# Reshaping a Three-Helix Minibinder Against Ribosomal Protein uL23

The most distinctive residue of this site was a phenylalanine in the loop that ends the target chain, a broad aromatic surface close to the C-terminus. The target was large ribosomal subunit protein uL23 from *Roseiflexus castenholzii*, possibly a single domain of it. The binder was an 82-residue minibinder built from three helices. Every structure and every verdict on binding below was computed, and none was measured.

Target sequence: MNAHQIIIRPLITEKNTNLMRFNKYSFEVDRNATKQQIKRAIEEIFSVRVTAVHTMNVRGKLRRRGRQYGYTPDWKKAIVTLAEGDRIDLFEGA

Starting binder, the first reference: DIDERELYIIRVKMMALALYLEEVKDISLENIEKGLKVIKKMLSKAREYNKKHPKSKFAIKVISELENLLKKYEKAYKEKAQ

Structure prediction before any mutation:
Amino acid sequence: MNAHQIIIRPLITEKNTNLMRFNKYSFEVDRNATKQQIKRAIEEIFSVRVTAVHTMNVRGKLRRRGRQYGYTPDWKKAIVTLAEGDRIDLFEGA
Amino acid sequence: DIDERELYIIRVKMMALALYLEEVKDISLENIEKGLKVIKKMLSKAREYNKKHPKSKFAIKVISELENLLKKYEKAYKEKAQ
């Protein structure tokens, strides 16, 4: 499974907006991705060293679509910790 | 040369830059300027890929999203620079 298939999107909230300070970064990942696959994918995409990966299942939410109701799908969240001195630099060019 | 894998990497970085602008309340002018430079470089690379793959729906989508993000960063720059 390729890195772009494993890492679906970054997650940034008010709680984790200080990404550079805490060396911890959150991502939505493929439901079937293992911690090792997630580690490799982040290291490849961002050219960083990952020291820890925590994963959790997030339950889908009940959402109203006008006159209809449905649940969003359950999804997998990963929180990765980078090695000391490494950070994801949003402003480094691709 | 950019390939499809690098285009996916660009998309992930683009999403991070969009969320950064939206969620960080005290973004500095310096970081807005840095964001503008990165977005323009990614857009140039995505357009280069699209030239070689004109029917790629993914490339067209990424380019459109990058253009929208560029507008948002340019607006933020103007507001902060005043």

That phenylalanine was Phe91 of the target. Each mutant below was compared with the reference, meaning the best design so far.

## Methionine 15 to tyrosine, glutamate 23 to histidine

Entry — the double mutant against the target: a predicted regression from the reference, which was kept. Both positions lay on the binder's helix 1. Tyrosine brought a bulky aromatic ring, and histidine removed a negative charge. Neither the reference nor the mutant was placed reliably on the target, so no contacts could explain the result.

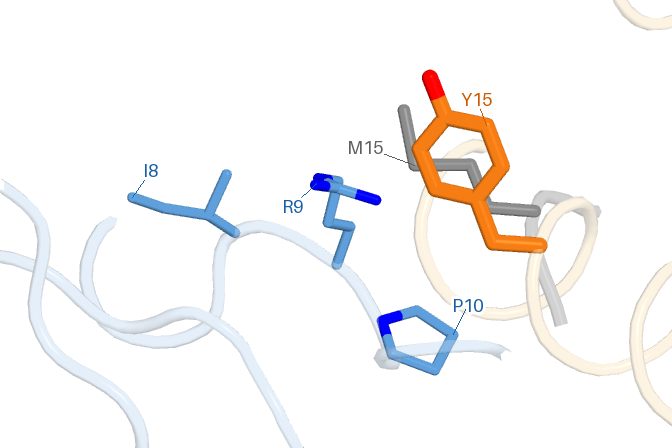
Methionine 15 to tyrosine on the binder (old side chain gray, new one orange), near target residues Ile8, Arg9 and Pro10 in blue. Only one of the repeated predictions is pictured each time, with dashes for its possible hydrogen bonds; the text goes by what most predictions agree on, which may be fewer bonds.

## Leucine 19 to isoleucine, methionine 42 to threonine

As long as this pair was included, the mutant was predicted to underperform the reference, which stayed in place. The helix 1 mutation kept a greasy side chain but changed its shape. The helix 2 mutation replaced a long hydrophobic side chain with a small polar one. Again there was no trustworthy pose from which to judge either.

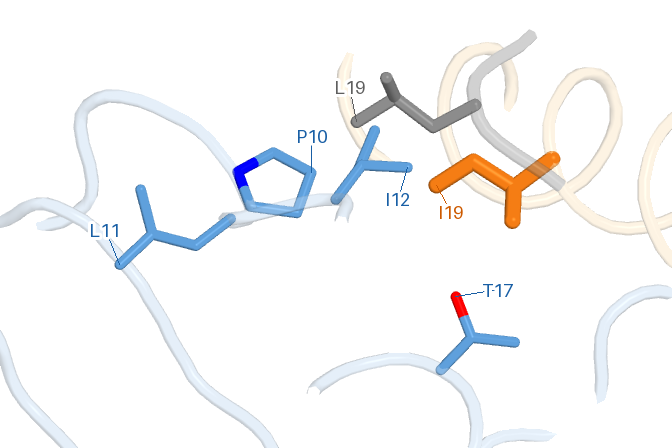
Leucine 19 to isoleucine on the binder, near target residues Pro10, Leu11, Ile12 and Thr17.

## Tyrosine 8 to methionine, asparagine 31 to tyrosine

The entry for this pair listed its predicted effect on binding as unfavorable, and the reference did not change. Helix 1 lost an aromatic ring and its hydroxyl, while helix 2 gained both. With the binder's position still uncertain, the contacts offered no reason.

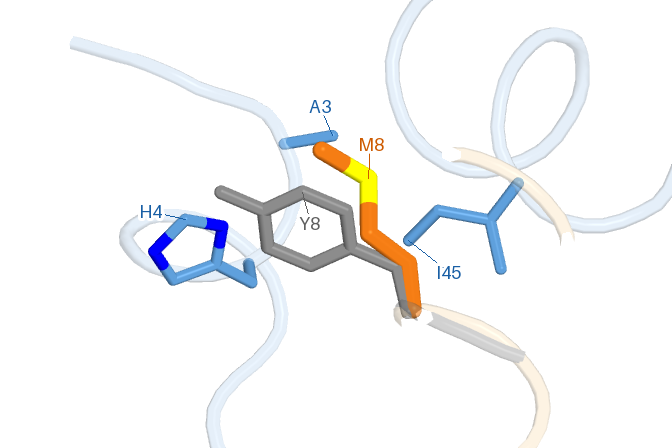
Tyrosine 8 to methionine, with the old binder laid onto the new pose, near target residues Ala3, His4 and Ile45.

## Glutamate 6 to arginine, leucine 19 to phenylalanine, glutamate 23 to aspartate

Entry — the triple mutant against the target: a predicted step down from the reference, which was retained. All three mutations fell on helix 1: a charge reversal, a larger aromatic side chain, and a shorter acid. No dependable contacts existed before or after, so the loss could not be assigned to any of them.

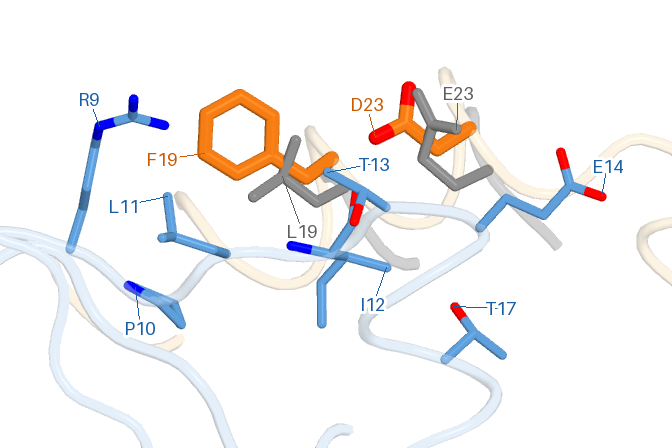
Leucine 19 to phenylalanine and glutamate 23 to aspartate on the binder, near target residues including Pro10, Leu11 and Ile12.

## Arginine 5 to tyrosine, lysine 34 to alanine

As long as both mutations were present, the mutant was expected to bind less well than the reference, which remained. Each removed a positive charge, one from helix 1 and one from helix 2. The pose was still unresolved, so whether those charges mattered could not be read from it.

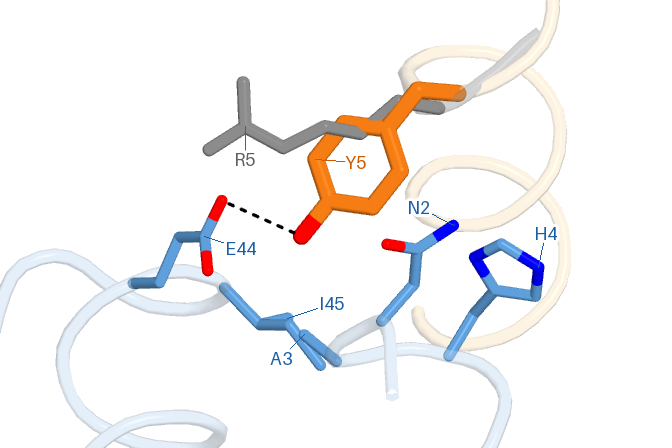
Arginine 5 to tyrosine on the binder, near target residues including His4, Glu44 and Ile45.

## Glycine 35 to alanine, lysine 37 to isoleucine

The entry for this pair listed its predicted effect as strongly favorable, and the mutant became the new reference. Both positions were on helix 2, and the binder now settled into a confident pose. Ala35 rested against Phe91 of the target, and Ile37 against Ala94. A likely reason is that both new side chains were nonpolar, like the target residues they met. The two mutations were not separated.

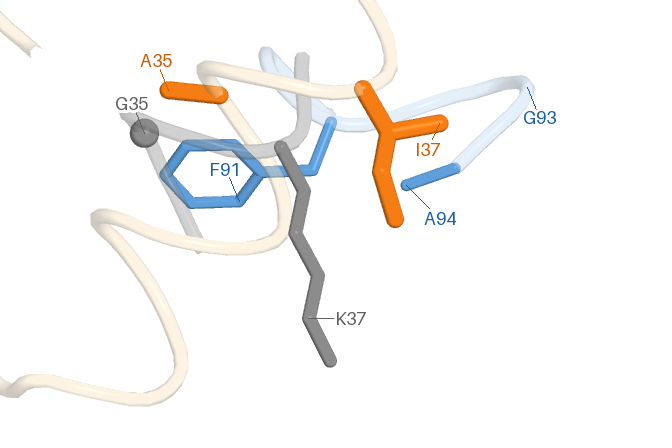
Glycine 35 to alanine and lysine 37 to isoleucine on the binder, near target residues Phe91, Gly93 and Ala94.

## Isoleucine 9 to valine, lysine 13 to arginine, glutamate 23 to arginine

Entry — the triple mutant against the target: a predicted regression, so the reference stood. On helix 1, Ile9 had touched the target's Glu44 and Ile45, and the smaller Val9 kept only Ile45. Lys13 had packed against Ile45 and hydrogen-bonded to its backbone, whereas Arg13 bonded to the backbone of Glu92 instead. Arg23 exchanged packing on Ile12 for a hydrogen bond to that residue's backbone. The lost contacts around Ile45 and Glu44 may have outweighed the new bonds.

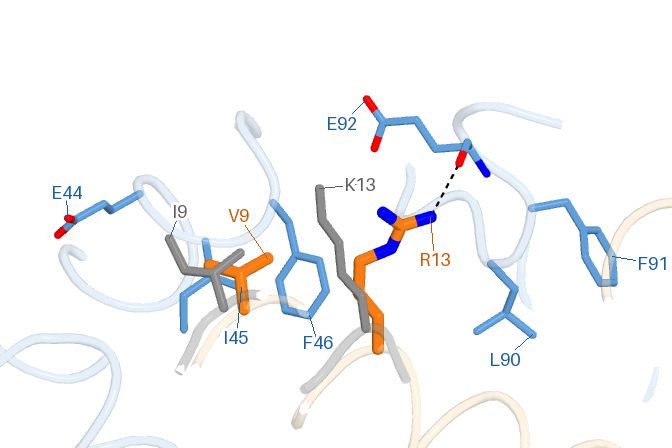
Isoleucine 9 to valine and lysine 13 to arginine on the binder, near target residues including Glu44, Ile45 and Glu92.

## Valine 12 to isoleucine, lysine 52 to asparagine

As long as this pair was included, the mutant was predicted to outbind the reference, and it took over that role. On helix 1, Val12 had packed against the target's Ile45 and Phe46. Ile12 kept both and added Ile7, plausibly because it was larger. Position 52, on helix 2, had no steady target contact before or after. The gain came despite the loss of Ile9's contact with Glu44 and Lys13's hydrogen bond to the Ile45 backbone.

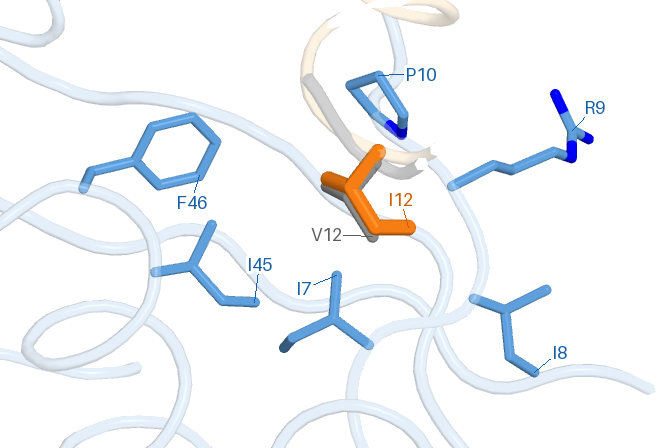
Valine 12 to isoleucine on the binder, near target residues including Ile7, Ile45 and Phe46.

## Isoleucine 9 to lysine, lysine 45 to glutamine, phenylalanine 58 to tyrosine

The entry for this trio listed its predicted effect on binding as favorable, and the mutant became the reference. On helix 1, Lys9 kept the packing on the target's Ile45, regained contact with Glu44 and formed a salt bridge with it. That pairing of opposite charges probably helped. On helix 3, Tyr58 newly touched Met1, while position 45 on helix 2 stayed clear of the target. Lys13 also recovered its hydrogen bond to the Ile45 backbone. The share owed to each mutation remained unknown.

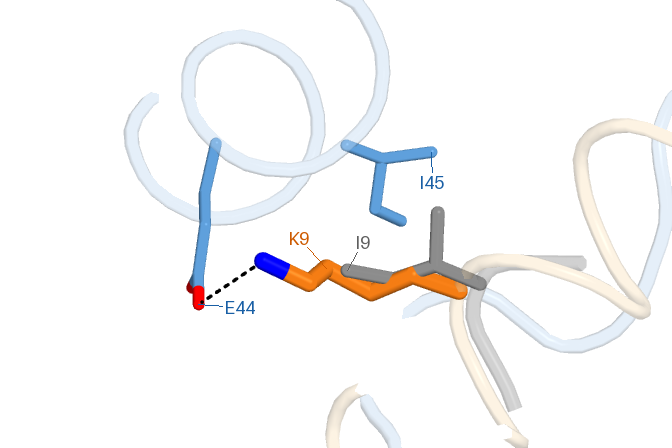
Isoleucine 9 to lysine on the binder, near target residues Glu44 and Ile45.

## Methionine 42 to arginine, lysine 61 to glutamate, alanine 81 to isoleucine

Entry — the triple mutant against the target: no clear predicted change, so the reference was kept. On helix 2, Arg42 only grazed the target's Leu90 and Glu92. Positions 61 and 81, on helix 3, made no steady contact. Elsewhere, Leu17 and Ala35 gained contacts near the end of the target chain, while Lys13 and Ala16 lost Phe46. Those shifts may have roughly cancelled.

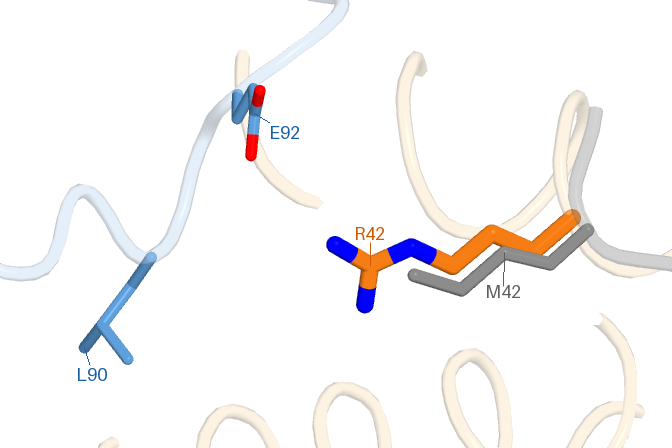
Methionine 42 to arginine on the binder, near target residues Leu90 and Glu92.

## Leucine 17 to isoleucine, glutamate 23 to lysine

As long as this pair was included, the mutant was predicted to underperform the reference, which held its place. On helix 1, Leu17 had packed against Phe91 of the target, but Ile17 made only a slight contact with Leu90. Lys23 still packed on Ile12, despite its reversed charge. The weaker fit at position 17 is a plausible cause, though the mutations were not tested apart.

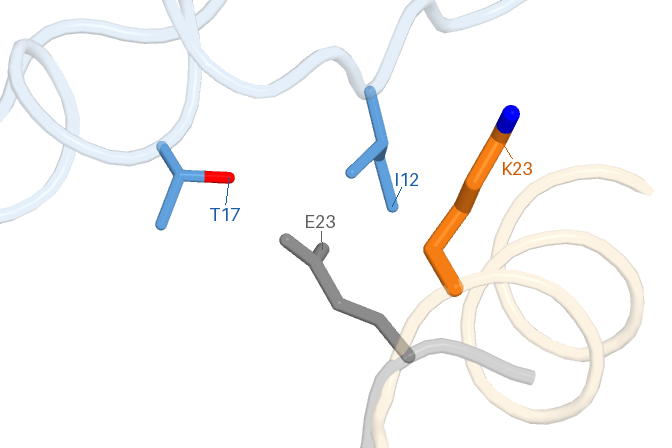
Glutamate 23 to lysine on the binder, near target residues Ile12 and Thr17.

## Lysine 61 to glutamate, alanine 81 to isoleucine

The entry for this pair listed its predicted effect as null, and the reference remained. These were the helix 3 mutations from the earlier trio, now without arginine 42. Again neither touched the target steadily. Since the result was about the same with or without it, arginine 42 had no discernible predicted benefit in that setting.

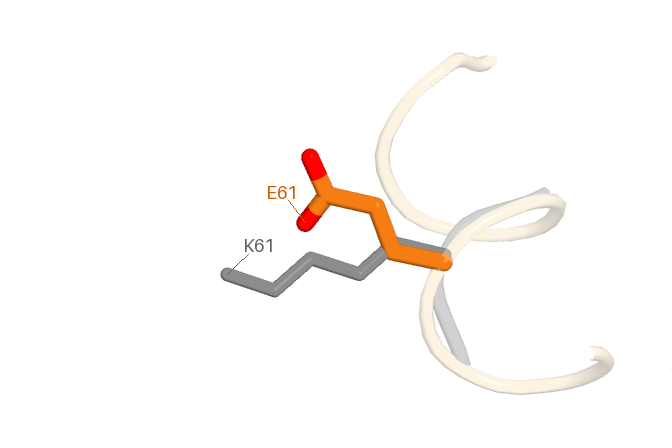
Lysine 61 to glutamate on the binder, with no target residue close enough to be drawn.

## Alanine 16 to valine, leucine 19 to isoleucine, lysine 34 to phenylalanine

Entry — the triple mutant against the target: a large predicted regression, and the reference was unchanged. On helix 1, Val16 kept Ala16's contacts with the target's Pro10 and Phe46. Ile19 kept Pro10 but exchanged Leu11 for Ile12. On helix 2, Phe34 held on to Phe91 but lost Ala94. Lys13 also lost its hydrogen bond to the Ile45 backbone. The extra bulk may have disturbed the fit, but no single mutation could be blamed.

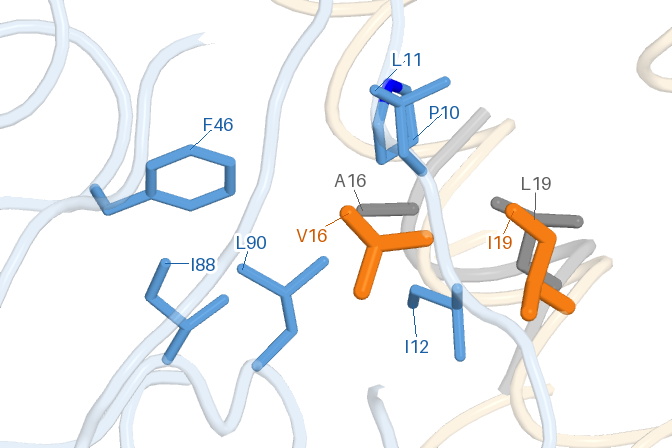
Alanine 16 to valine and leucine 19 to isoleucine on the binder, near target residues including Pro10, Leu11, Ile12 and Phe46.

## Arginine 5 to isoleucine, isoleucine 37 to valine, tyrosine 58 to arginine

As long as this trio was included, the mutant was predicted to fall far behind the reference, which stayed. On helix 1, Arg5 had formed a salt bridge with the target's Glu44 and a hydrogen bond to the His4 backbone. Uncharged Ile5 made neither. Val37 lost Ala94, Arg58 lost Met1, and the unmutated Lys9 lost its own salt bridge with Glu44. Losing both charge pairs probably contributed.

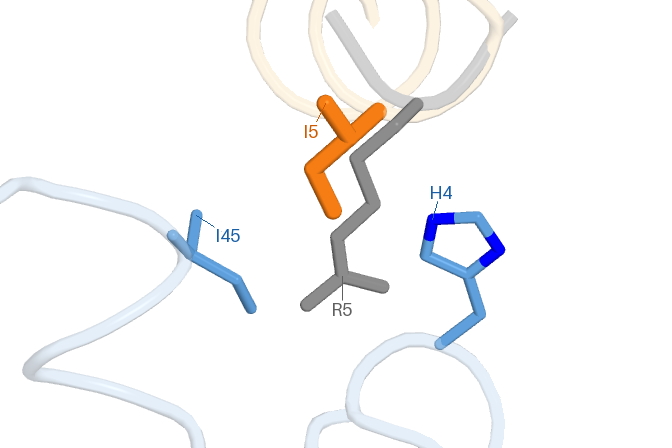
Arginine 5 to isoleucine, with the old binder laid onto the new pose, near target residues His4 and Ile45.

## Tyrosine 8 to serine, lysine 13 to tyrosine, leucine 17 to valine

The entry for this trio listed its predicted effect on binding as strongly unfavorable, so the reference stood. All three were on helix 1. Tyr8 had packed on the target's Gln5 and Ile45 and hydrogen-bonded to the Ile7 backbone. Lys13 had held Ile45 and Phe46, and Leu17 had met Phe91. The mutant had no reliable pose, perhaps because three contacting side chains changed at once.

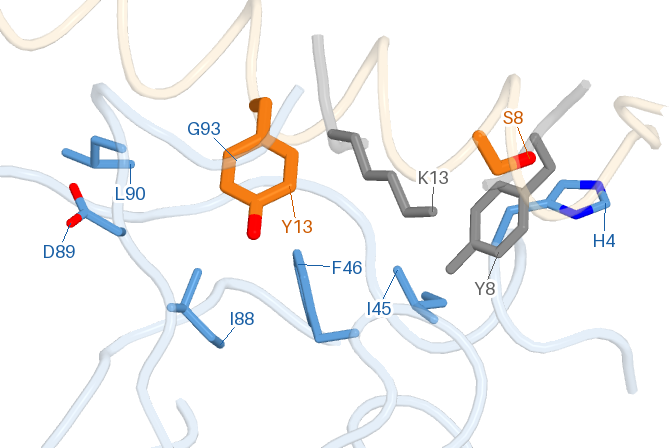
Tyrosine 8 to serine and lysine 13 to tyrosine on the binder, near target residues including His4, Ile45 and Phe46.

## Serine 28 to proline, leucine 66 to isoleucine

Entry — the double mutant against the target: predicted to be level with the reference, which was not replaced. Position 28 lay in a loop and position 66 on helix 3, and neither touched the target steadily before or after. Some contacts shifted elsewhere: Lys13 and Ala16 lost Phe46, while Leu17 gained Leu90. The overall prediction barely moved.

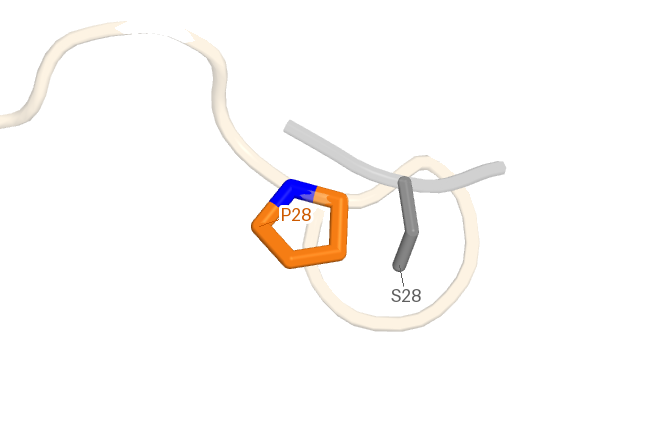
Serine 28 to proline on the binder, with no target residue close enough to be drawn.

## The best design

The best predicted binder was the mutant that introduced lysine 9, glutamine 45 and tyrosine 58, on top of alanine 35, isoleucine 37, isoleucine 12 and asparagine 52. It was predicted to be far better than the start.

Best binder sequence: DIDERELYKIRIKMMALALYLEEVKDISLENIEKALIVIKKMLSQAREYNKNHPKSKYAIKVISELENLLKKYEKAYKEKAQ

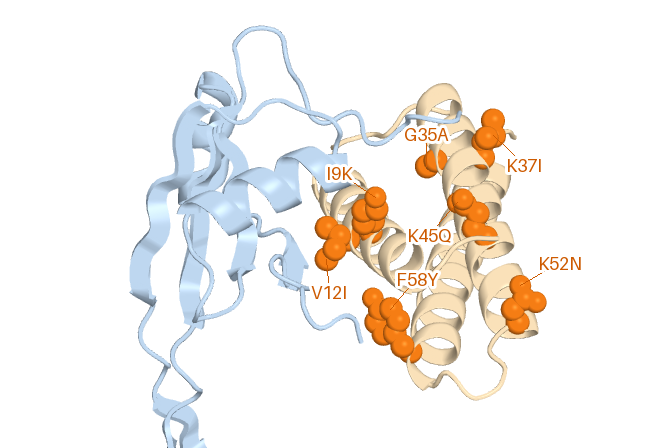
The whole complex, with the target in pale blue, the binder in pale orange, and the side chains that differ from the start as orange spheres.

## What this target wants from a binder

The predictions favored a helix 1 that combined greasy and positively charged side chains. Isoleucine 12 suited the hydrophobic patch of Ile7, Ile45 and Phe46. Arginine 5 and lysine 9 both answered the negative charge of Glu44, and lysine 13 served Ile45 and Phe46. Tyrosine 8 and leucine 17 also made useful-looking contacts. Every replacement tried at positions 5, 8, 13 and 17 ranked worse, though always alongside other mutations.

On helix 2, small or medium nonpolar side chains at 35 and 37 suited Phe91 and Ala94. Lysine 34 was best left alone: alanine and phenylalanine there both came with losses. On helix 3, tyrosine 58 reached Met1, and arginine there appeared only in a much weaker mutant.

The predictions advised against removing the positive charges facing Glu44, and against reshaping leucine 19 or enlarging alanine 16, with the same doubt about combined mutations. Changes at 28, 61, 66 and 81, away from the target, brought no predicted gain.